The surface this binder covers is a mixed one: a strand edge with greasy side chains, a loop that offers both backbone groups and an acidic side chain, and a short stretch of helix carrying more acid. It belongs to a predicted DNA-binding protein of the MmcQ/YjbR family from Flavobacterium, and the sequence used may be only one domain of it. All structures and binding outcomes here are computed estimates, not laboratory measurements.

Target sequence: MDIEKIDKICKDLPHVEVEIKWKSDLVYMVARKMFCVIDLEAIPTSVAFKVSNEDFDEISTQINFKPAPYFAQHKWVTVINISEISTIELKKHIVKSYELVKAKLSKKVLRDFDQ

Starting binder, 77 residues: SSKEAKEAALREATQEANKWLGILAENAEKYKGDSEKIRKILDSYILLLQGVLQSRSALAIRRVLPLVVTNFRETVQ

Modelled complex:
């Protein structure tokens, strides 16, 4: 995995915006809510995303995974080195994160997406 | 020195980013009034590149710039 593949995965999802936040974080959002964050200064390249409450303990303790430092209370995990995870596995995590964030949006916001 | 090497790297990354800001701005003006969706997409890349320039990190700029170039080409081609 690399940053360009992550960007492709995120940009192929509907209504995704991307910004720089906190000086050097590449932040992917849906309806202004973050679902995927890359620390552009991390070496090796890492990526963070939201997981379900049910999956947090299992995913955050796997080899090459850890709780995200700022977002642990919101059930976010970091892949420590993206070169050590398959495209298929990382895409599943990113898409799940997007769906979790989207599922908590208000009915009004979701109706705007359909138009 | 290490400081001089970091300053040179940042200067070079900044120069390349500014070149692409110019290309993006010219193209965003070209699509003004023709396709608001394309114009908004180009504006988002301008903002992204401006944001990463504020990091003053050659590494961050060099990691973002290829994304901007690829997305630009896919948007206008």
């Amino acid at each position: 995995m690399d940053i360009e593949k992550i960007d492709k995965i995120c940009k192929d999802l509907p209504h995704v915006e991307v910004e720089i936040k906190w000086k050097s974080d590449l932040v992917y959002m849906v309806a202004r809510k973050m679902f995927c964050v890359i620390d552009l200064e991390a070496i090796p390249t890492s990526v963070a995303f939201k997981v379900s409450n049910e999956d947090f303990d299992e995913i955050s303790t796997q080899i090459n995974f850890k709780p995200a430092p700022y977002f642990a209370q919101h059930k976010w995990v970091t892949v420590i080195n993206i070169s050590e995870i398959s495209t298929i596995e990382l895409k599943k995590h990113i898409v799940k994160s997007y769906e979790l964030v989207k599922a908590k949006l208000s009915k009004k916001v979701l109706r705007d997406f359909d138009q | 020195s290490s400081k001089e090497a970091k300053e040179a790297a940042l200067r070079e990354a900044t120069q390349e980013a500014n070149k692409w800001l110019g290309i993006l701005a010219e193209n965003a003006e070209k699509y003004k009034g023709d396709s608001e969706k394309i114009r908004k997409i180009l504006d988002s890349y301008i903002l992204l590149l401006q944001g990463v320039l504020q990091s003053r990190s050659a590494l961050a700029i060099r990691r973002v710039l290829p994304l901007v170039v690829t997305n630009f080409r896919e948007t206008v081609q």

Two binder helices do most of the work. On helix 2, Leu48 packs against the target's Val18, Glu19 and Ile20, Val52 adds to the contact with Ile20, and Ser55 sits against Lys23 and Ser24. In the loop that follows, Ser57 hydrogen-bonds to the target's Glu41. On helix 3, Leu59 lies on Glu41 and Ile43, Arg63 reaches into the loop around Leu40, and Leu67 and Asn71 meet the target's first helix near Asp7. Each trial below changes the template, meaning the best design so far, and a replacement is carried forward only if the prediction improves.

Trial 1. Consider L48M together with L67Q. Relative to the template, the affinity of this binder for the target is predicted to be far lower. Leu48 covers the target's Val18, Glu19 and Ile20, while Leu67 packs on Ile3, Glu4 and Asp7. With both changed, the model finds no placement it trusts, so there are no new contacts to read. Putting polar glutamine in a greasy spot may hurt, but the pair can't be separated. The template stays.

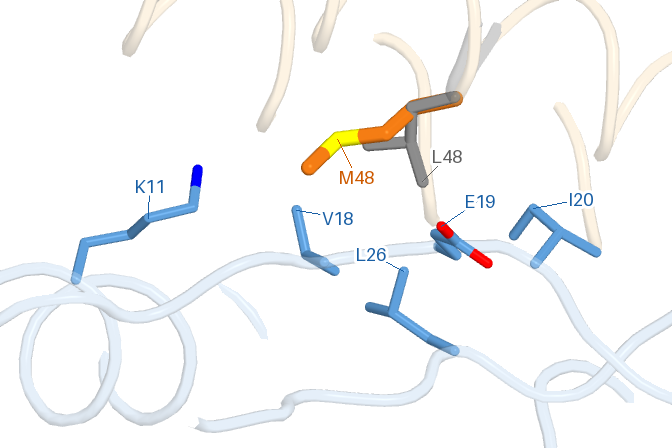
L48M, with the old side chain in gray, the new one in orange and the target's residues, including Val18, Glu19 and Ile20, in blue, laid onto the earlier pose. Dashes in these pictures mark polar contacts in a single prediction; the text goes by what most predictions agree on, which may be fewer bonds.

Trial 2. The binder is changed by L59F alone. What follows for binding is a large predicted impairment. Leu59, near the start of helix 3, packs on the target's Glu41 and Ile43. The phenylalanine version has no reliable pose, so its contacts are unknown. A likely reason is size: an aromatic ring is bulkier than leucine and may not fit against this loop. The template is unchanged.

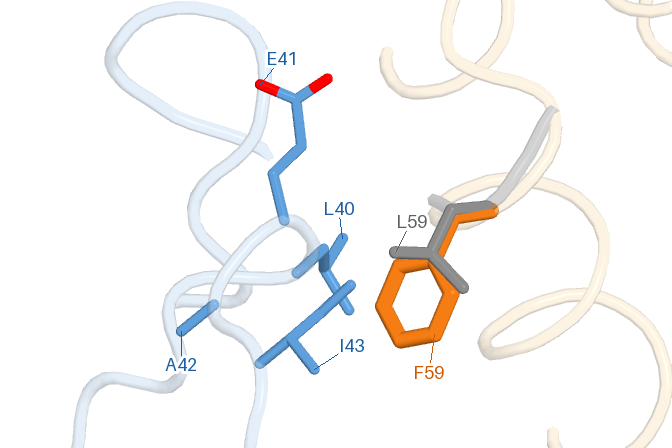
L59F laid onto the earlier pose, beside the target's Leu40, Glu41, Ala42 and Ile43.

Trial 3. Where L48A and L59Q are made, this binder's predicted affinity slips a long way. The template has leucine at both positions, one against the strand residues Val18, Glu19 and Ile20, the other against Glu41 and Ile43 in the target's loop. Neither new side chain can be placed with confidence. Alanine is much smaller than leucine, so lost greasy contact on the strand is a plausible cause, though glutamine's share remains open. The template holds its place.

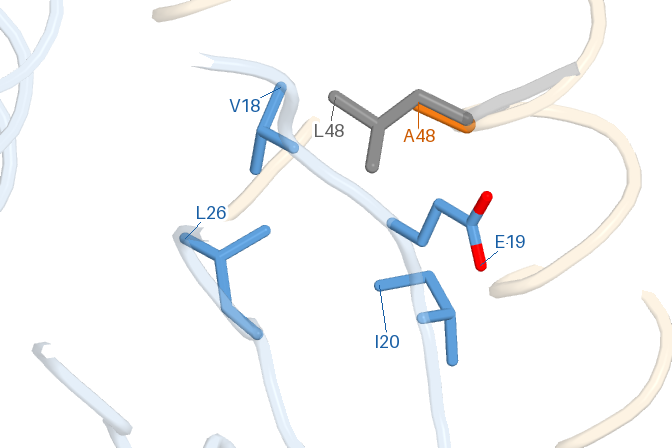
L48A laid onto the earlier pose, near the target's Val18, Glu19, Ile20 and Leu26.

Trial 4. Tried S55N with L59D; binding to the target drops sharply, per model. Ser55, toward the end of helix 2, packs on the target's Lys23 and Ser24, and Leu59 rests on Glu41 and Ile43. The altered binder gives no dependable pose. One suspicion is charge, since aspartate would bring a second negative group close to the target's Glu41, but asparagine could equally be to blame. The template carries on.

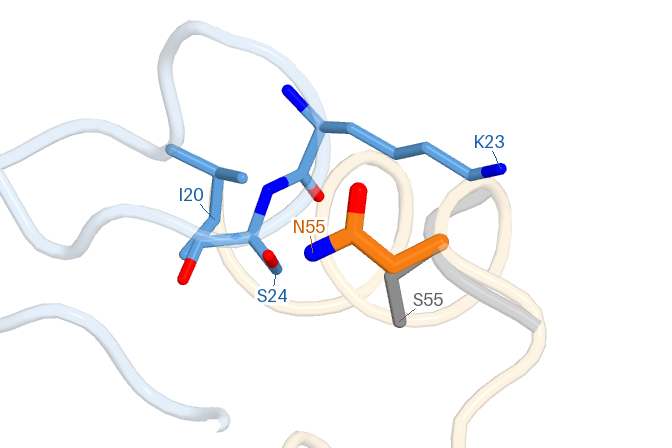
S55N laid onto the earlier pose, beside the target's Ile20, Lys23 and Ser24.

Trial 5. As a result of L48Q, predicted affinity decreases greatly. This replacement stands alone, so the result belongs to position 48. Leucine there packs on the target's Val18, Glu19 and Ile20; glutamine leaves the model without a trustworthy arrangement. The two side chains are not far apart in size, so the probable problem is polarity, a hydrophilic end group where the strand presents greasy ones. The template remains as it was.

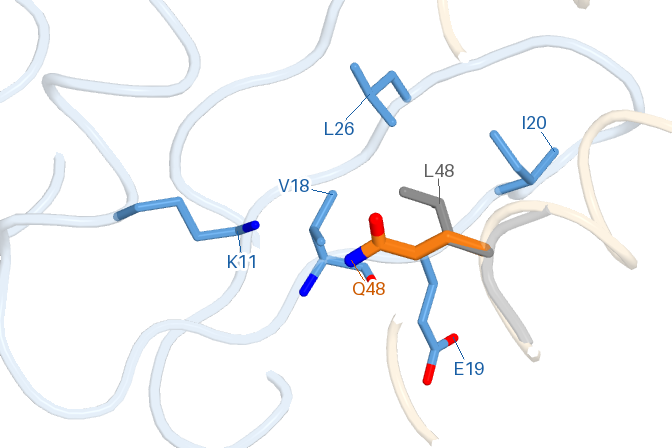
L48Q laid onto the earlier pose, with the target's Lys11, Val18, Glu19, Ile20 and Leu26.

Trial 6. Consider L48I. Relative to the template, the affinity of this binder is predicted to be neither raised nor lowered to any real degree. Isoleucine still packs on the target's Val18 and Ile20 and gives up only leucine's contact with Glu19. The two residues are equally greasy and the same size, which probably explains why the swap costs so little. With no gain, it isn't carried forward.

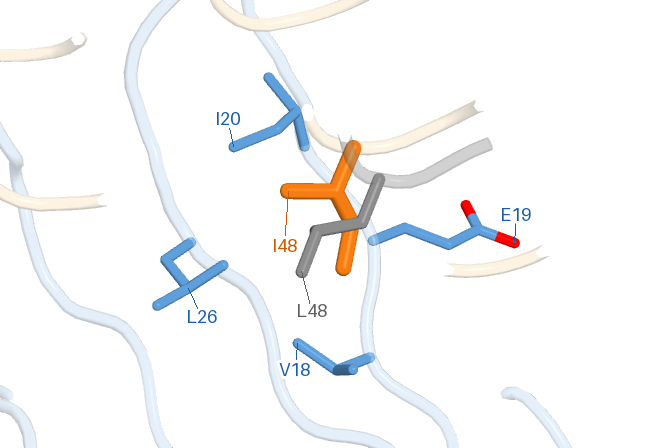
L48I beside the target's Val18, Glu19, Ile20 and Leu26.

Trial 7. The binder is changed by G51S and L59E. What follows for binding is a severe impairment, as predicted. Here the pose survives and can be read. Gly51 makes only light contact with the target's Ile20 and Lys23; serine packs on Ile20 and its side chain hydrogen-bonds to that residue's backbone. Glutamate 59 keeps contact with Glu41 but loses Ile43. Nearby, Ser57 no longer packs on Glu41, and Arg63 loses its bond to the backbone of Ala42 while touching Thr45 more closely. Two negative charges side by side, binder Glu59 and target Glu41, may well repel, though the pairing leaves this unproven. The template stands.

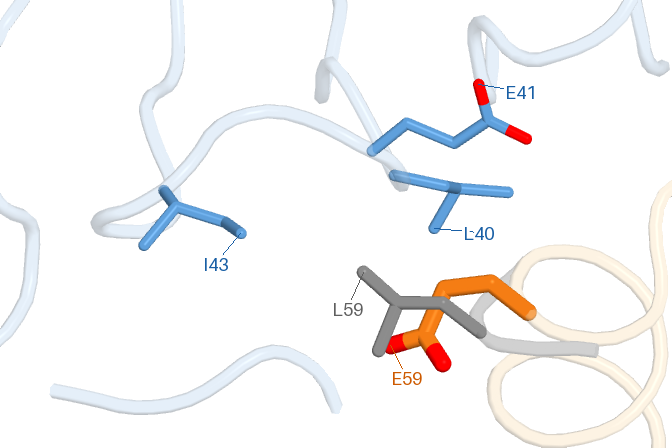
L59E facing the target's Leu40, Glu41 and Ile43.

Trial 8. Where R63E is made, this binder's affinity falls steeply in the prediction. Arg63, in the middle of helix 3, is the busiest residue in the template: it packs on the target's Ile3 and Leu40, and its side chain hydrogen-bonds to the backbone of Leu40 and Ala42 and to Thr45. Glutamate yields no confident placement. It is shorter and reverses the charge, so it probably can't replace that network. The template is kept.

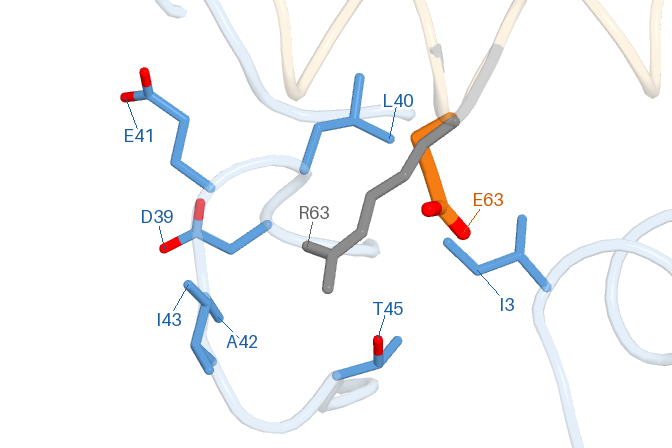
R63E laid onto the earlier pose, among the target's Ile3, Asp39, Leu40, Glu41, Ala42, Ile43 and Thr45.

Trial 9. Tried S57V with L59Y; binding to the target drops heavily, per model. Ser57 sits in the loop between helices 2 and 3, where it packs on and hydrogen-bonds to the target's Glu41; Leu59 packs on Glu41 and Ile43. The new pair can't be positioned reliably. Valine has no side-chain group able to hydrogen-bond, so losing that link to Glu41 is one candidate cause, and tyrosine's bulk is another. The template is retained.

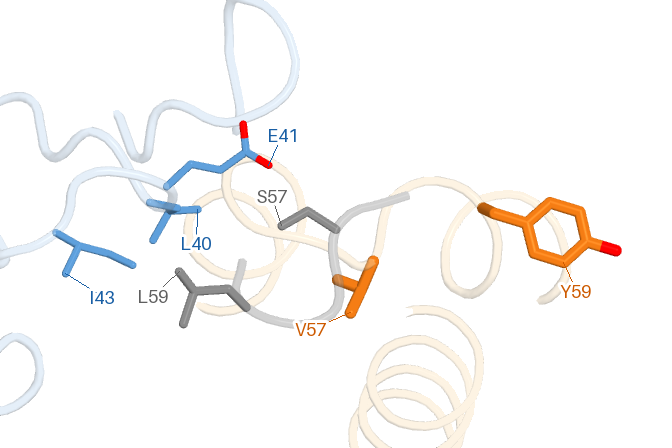
L59Y and S57V laid onto the earlier pose, near the target's Leu40, Glu41 and Ile43.

Trial 10. As a result of L48F and V64I, predicted affinity decreases, clearly but less drastically than in the worst cases. Oddly, local contact grows. Phenylalanine keeps Val18, Glu19 and Ile20 and adds the target's Leu26, while isoleucine 64 adds Ile20 and Leu26 to the Leu40 contact that valine already has. Against that, Leu67 loses its packing on Ile3. The added bulk may shift the helices slightly, but the contacts don't settle the matter. The template is not replaced.

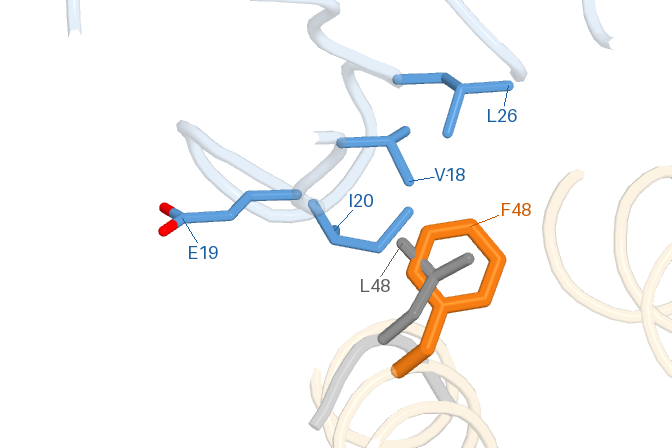
L48F against the target's Val18, Glu19, Ile20 and Leu26.

Trial 11. Consider S55N on its own. Relative to the template, the affinity of this binder is predicted to be far lower. Serine packs on the target's Lys23 and Ser24; with asparagine, no pose earns confidence. Both side chains are polar, so size is the likelier difference, with little room for a larger group here. This single replacement is enough to cause a large loss, whatever L59D adds in trial 4. The template stays put.

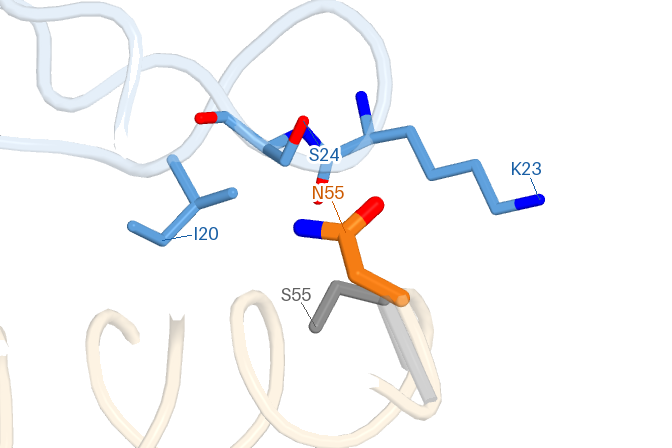
S55N alone, laid onto the earlier pose beside the target's Ile20, Lys23 and Ser24.

Trial 12. The binder is changed by R63L. What follows for binding is, by prediction, a large impairment. Leucine could in principle keep some greasy contact with the target's Ile3 and Leu40, but it can't form the hydrogen bonds arginine makes to Thr45 and to the backbone of Leu40 and Ala42. The model offers no pose to trust, and the missing polar bonds are the natural suspect. The template goes forward unaltered.

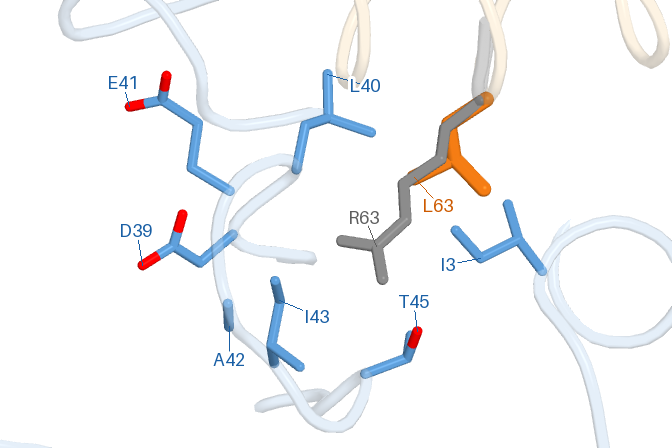
R63L laid onto the earlier pose, with the target's Ile3, Leu40, Ala42 and Thr45 among the residues around it.

Trial 13. Where L59N is made, this binder's affinity is roughly preserved, according to the prediction. Leucine's packing on the target's Glu41 and Ile43 gives way to light contact with Leu40 and Ile43. Asparagine is compact and uncharged, which may be why it is tolerated even though it touches less. Greasy contact at this position therefore seems dispensable. As there is no improvement, leucine remains in the template.

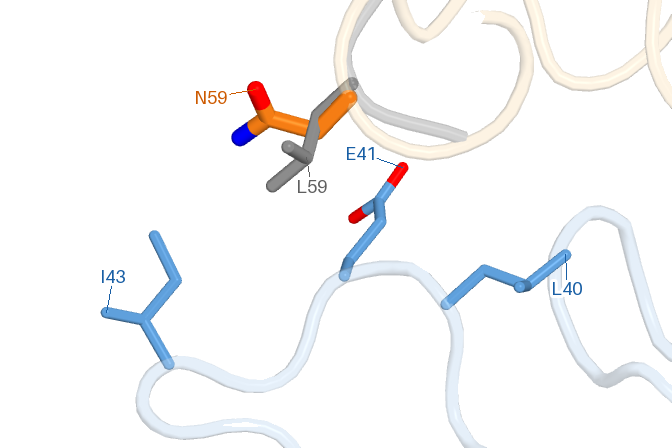
L59N near the target's Leu40, Glu41 and Ile43.

Trial 14. Tried R63M; binding to the target drops sharply, per model. Methionine is long and flexible, so it comes closer to arginine's reach than leucine does, yet it carries no charge and can't supply arginine's hydrogen bonds to the target's Leu40, Ala42 and Thr45. Again no believable pose emerges. Length alone, it seems, doesn't make up for the lost polar group. The template keeps its arginine.

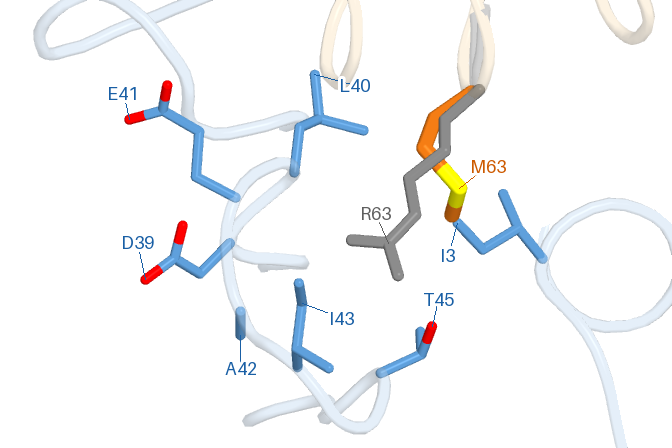
R63M laid onto the earlier pose, surrounded by target residues including Ile3, Leu40, Ala42 and Thr45.

Trial 15. As a result of T70I, predicted affinity increases. Thr70 lies toward the end of helix 3, where it makes only slight contact with the target's Glu4. Isoleucine packs on Glu4 properly. It is larger and greasier than threonine, so it can probably cover more of the carbon chain beneath the glutamate's charged end. T70I joins the template, and later trials build on it.

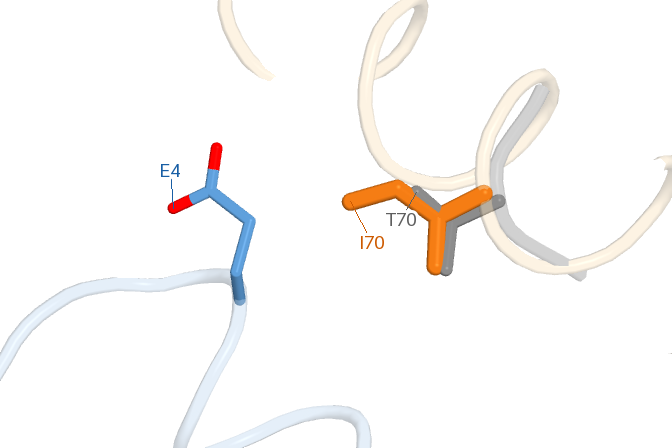
T70I beside the target's Glu4.

Trial 16. Consider L42R. Relative to the new template, the affinity of this binder is predicted to be neither raised nor lowered appreciably. Position 42, early in helix 2, has no steady contact with the target as leucine or as arginine. The one difference at the interface is that Leu48 now also packs on the target's Leu26. A residue this far from the target probably has little direct say in binding. The replacement is not adopted.

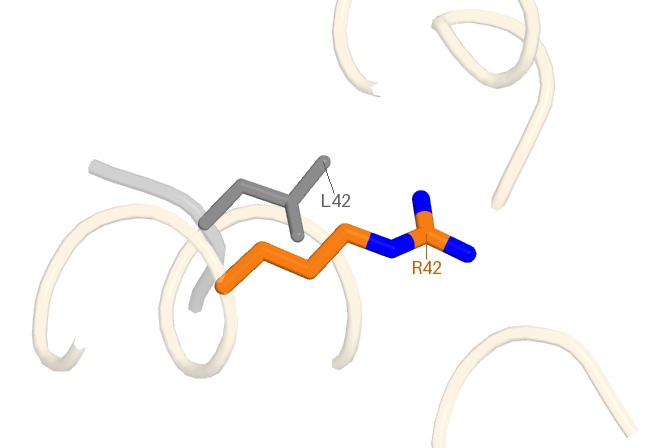
L42R, with no target residue close enough to be drawn.

Trial 17. The binder is changed by G33N and G51I. What follows for binding is a predicted enhancement. Position 33 is in a loop away from the target and has no steady contact before or after. Position 51, on helix 2, goes from glycine's light touch on Ile20 and Lys23 to isoleucine's packing on the target's Ile20 and Leu40. The helix's neighbors trade roles as well: Leu47 now packs on Val18, Glu19 and Ile20, and Leu48 gives those contacts up. New greasy surface at position 51 is the likeliest source of the gain, but the effect of G33N is not isolated. Both replacements enter the template.

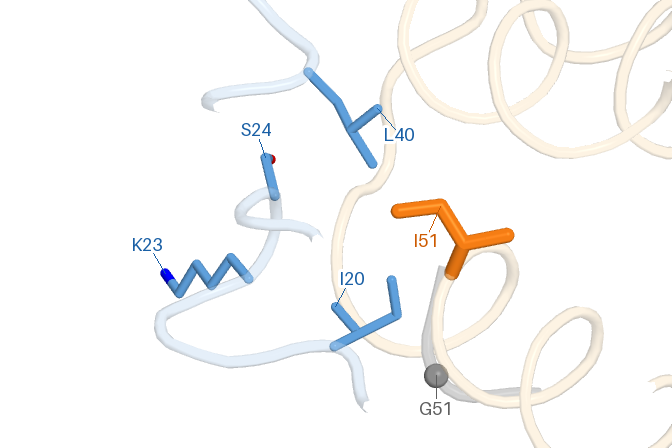
G51I among the target's Ile20, Lys23, Ser24 and Leu40.

That makes the template with T70I, G33N and G51I the overall best, predicted to bind far better than the starting design.

Final binder: SSKEAKEAALREATQEANKWLGILAENAEKYKNDSEKIRKILDSYILLLQIVLQSRSALAIRRVLPLVVINFRETVQ

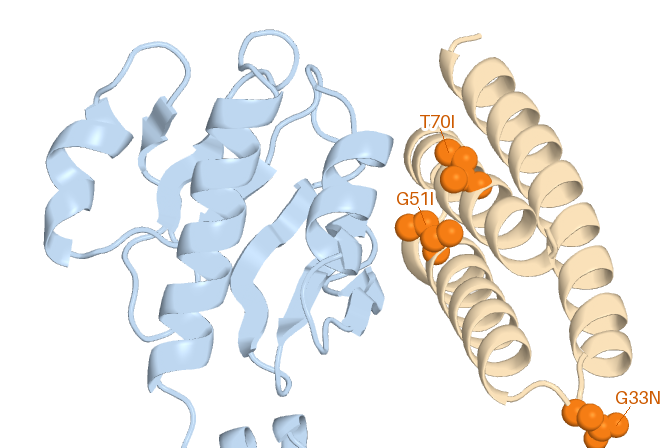
The whole final complex, with the target in pale blue, the binder in pale orange and the side chains that differ from the start as orange spheres.

What does this target want from a binder? Along its strand, the predictions favor greasy, aliphatic side chains from helix 2. In the starting arrangement Leu48 fills that role, isoleucine serves about equally well, and glutamine fails badly. In the final design Leu47 takes over, packing on Val18, Glu19, Ile20 and Leu26, with Ile51 beside it on Ile20 and Leu40. The case for isoleucine at 51 is good but shared with G33N.

At the target's loop, the firmest lesson is to keep Arg63. Glutamate, leucine and methionine each cost a great deal there, which points to the need for a side chain that combines reach with hydrogen bonding. Ser55 should stay small, since asparagine alone brings a large loss. Position 59 accepts leucine or asparagine but not phenylalanine. Acidic residues there look unwise next to the target's Glu41, although they were tried only alongside other replacements. Ser57 is worth keeping for its hydrogen bond to Glu41, with the same caution about evidence.

Against the target's first helix, isoleucine at position 70 is favored for its packing on Glu4. Leu67 covers Ile3, Glu4 and Asp7 and is best left alone, though its one replacement came paired with another. Position 42, out of contact, tolerates change without obvious benefit.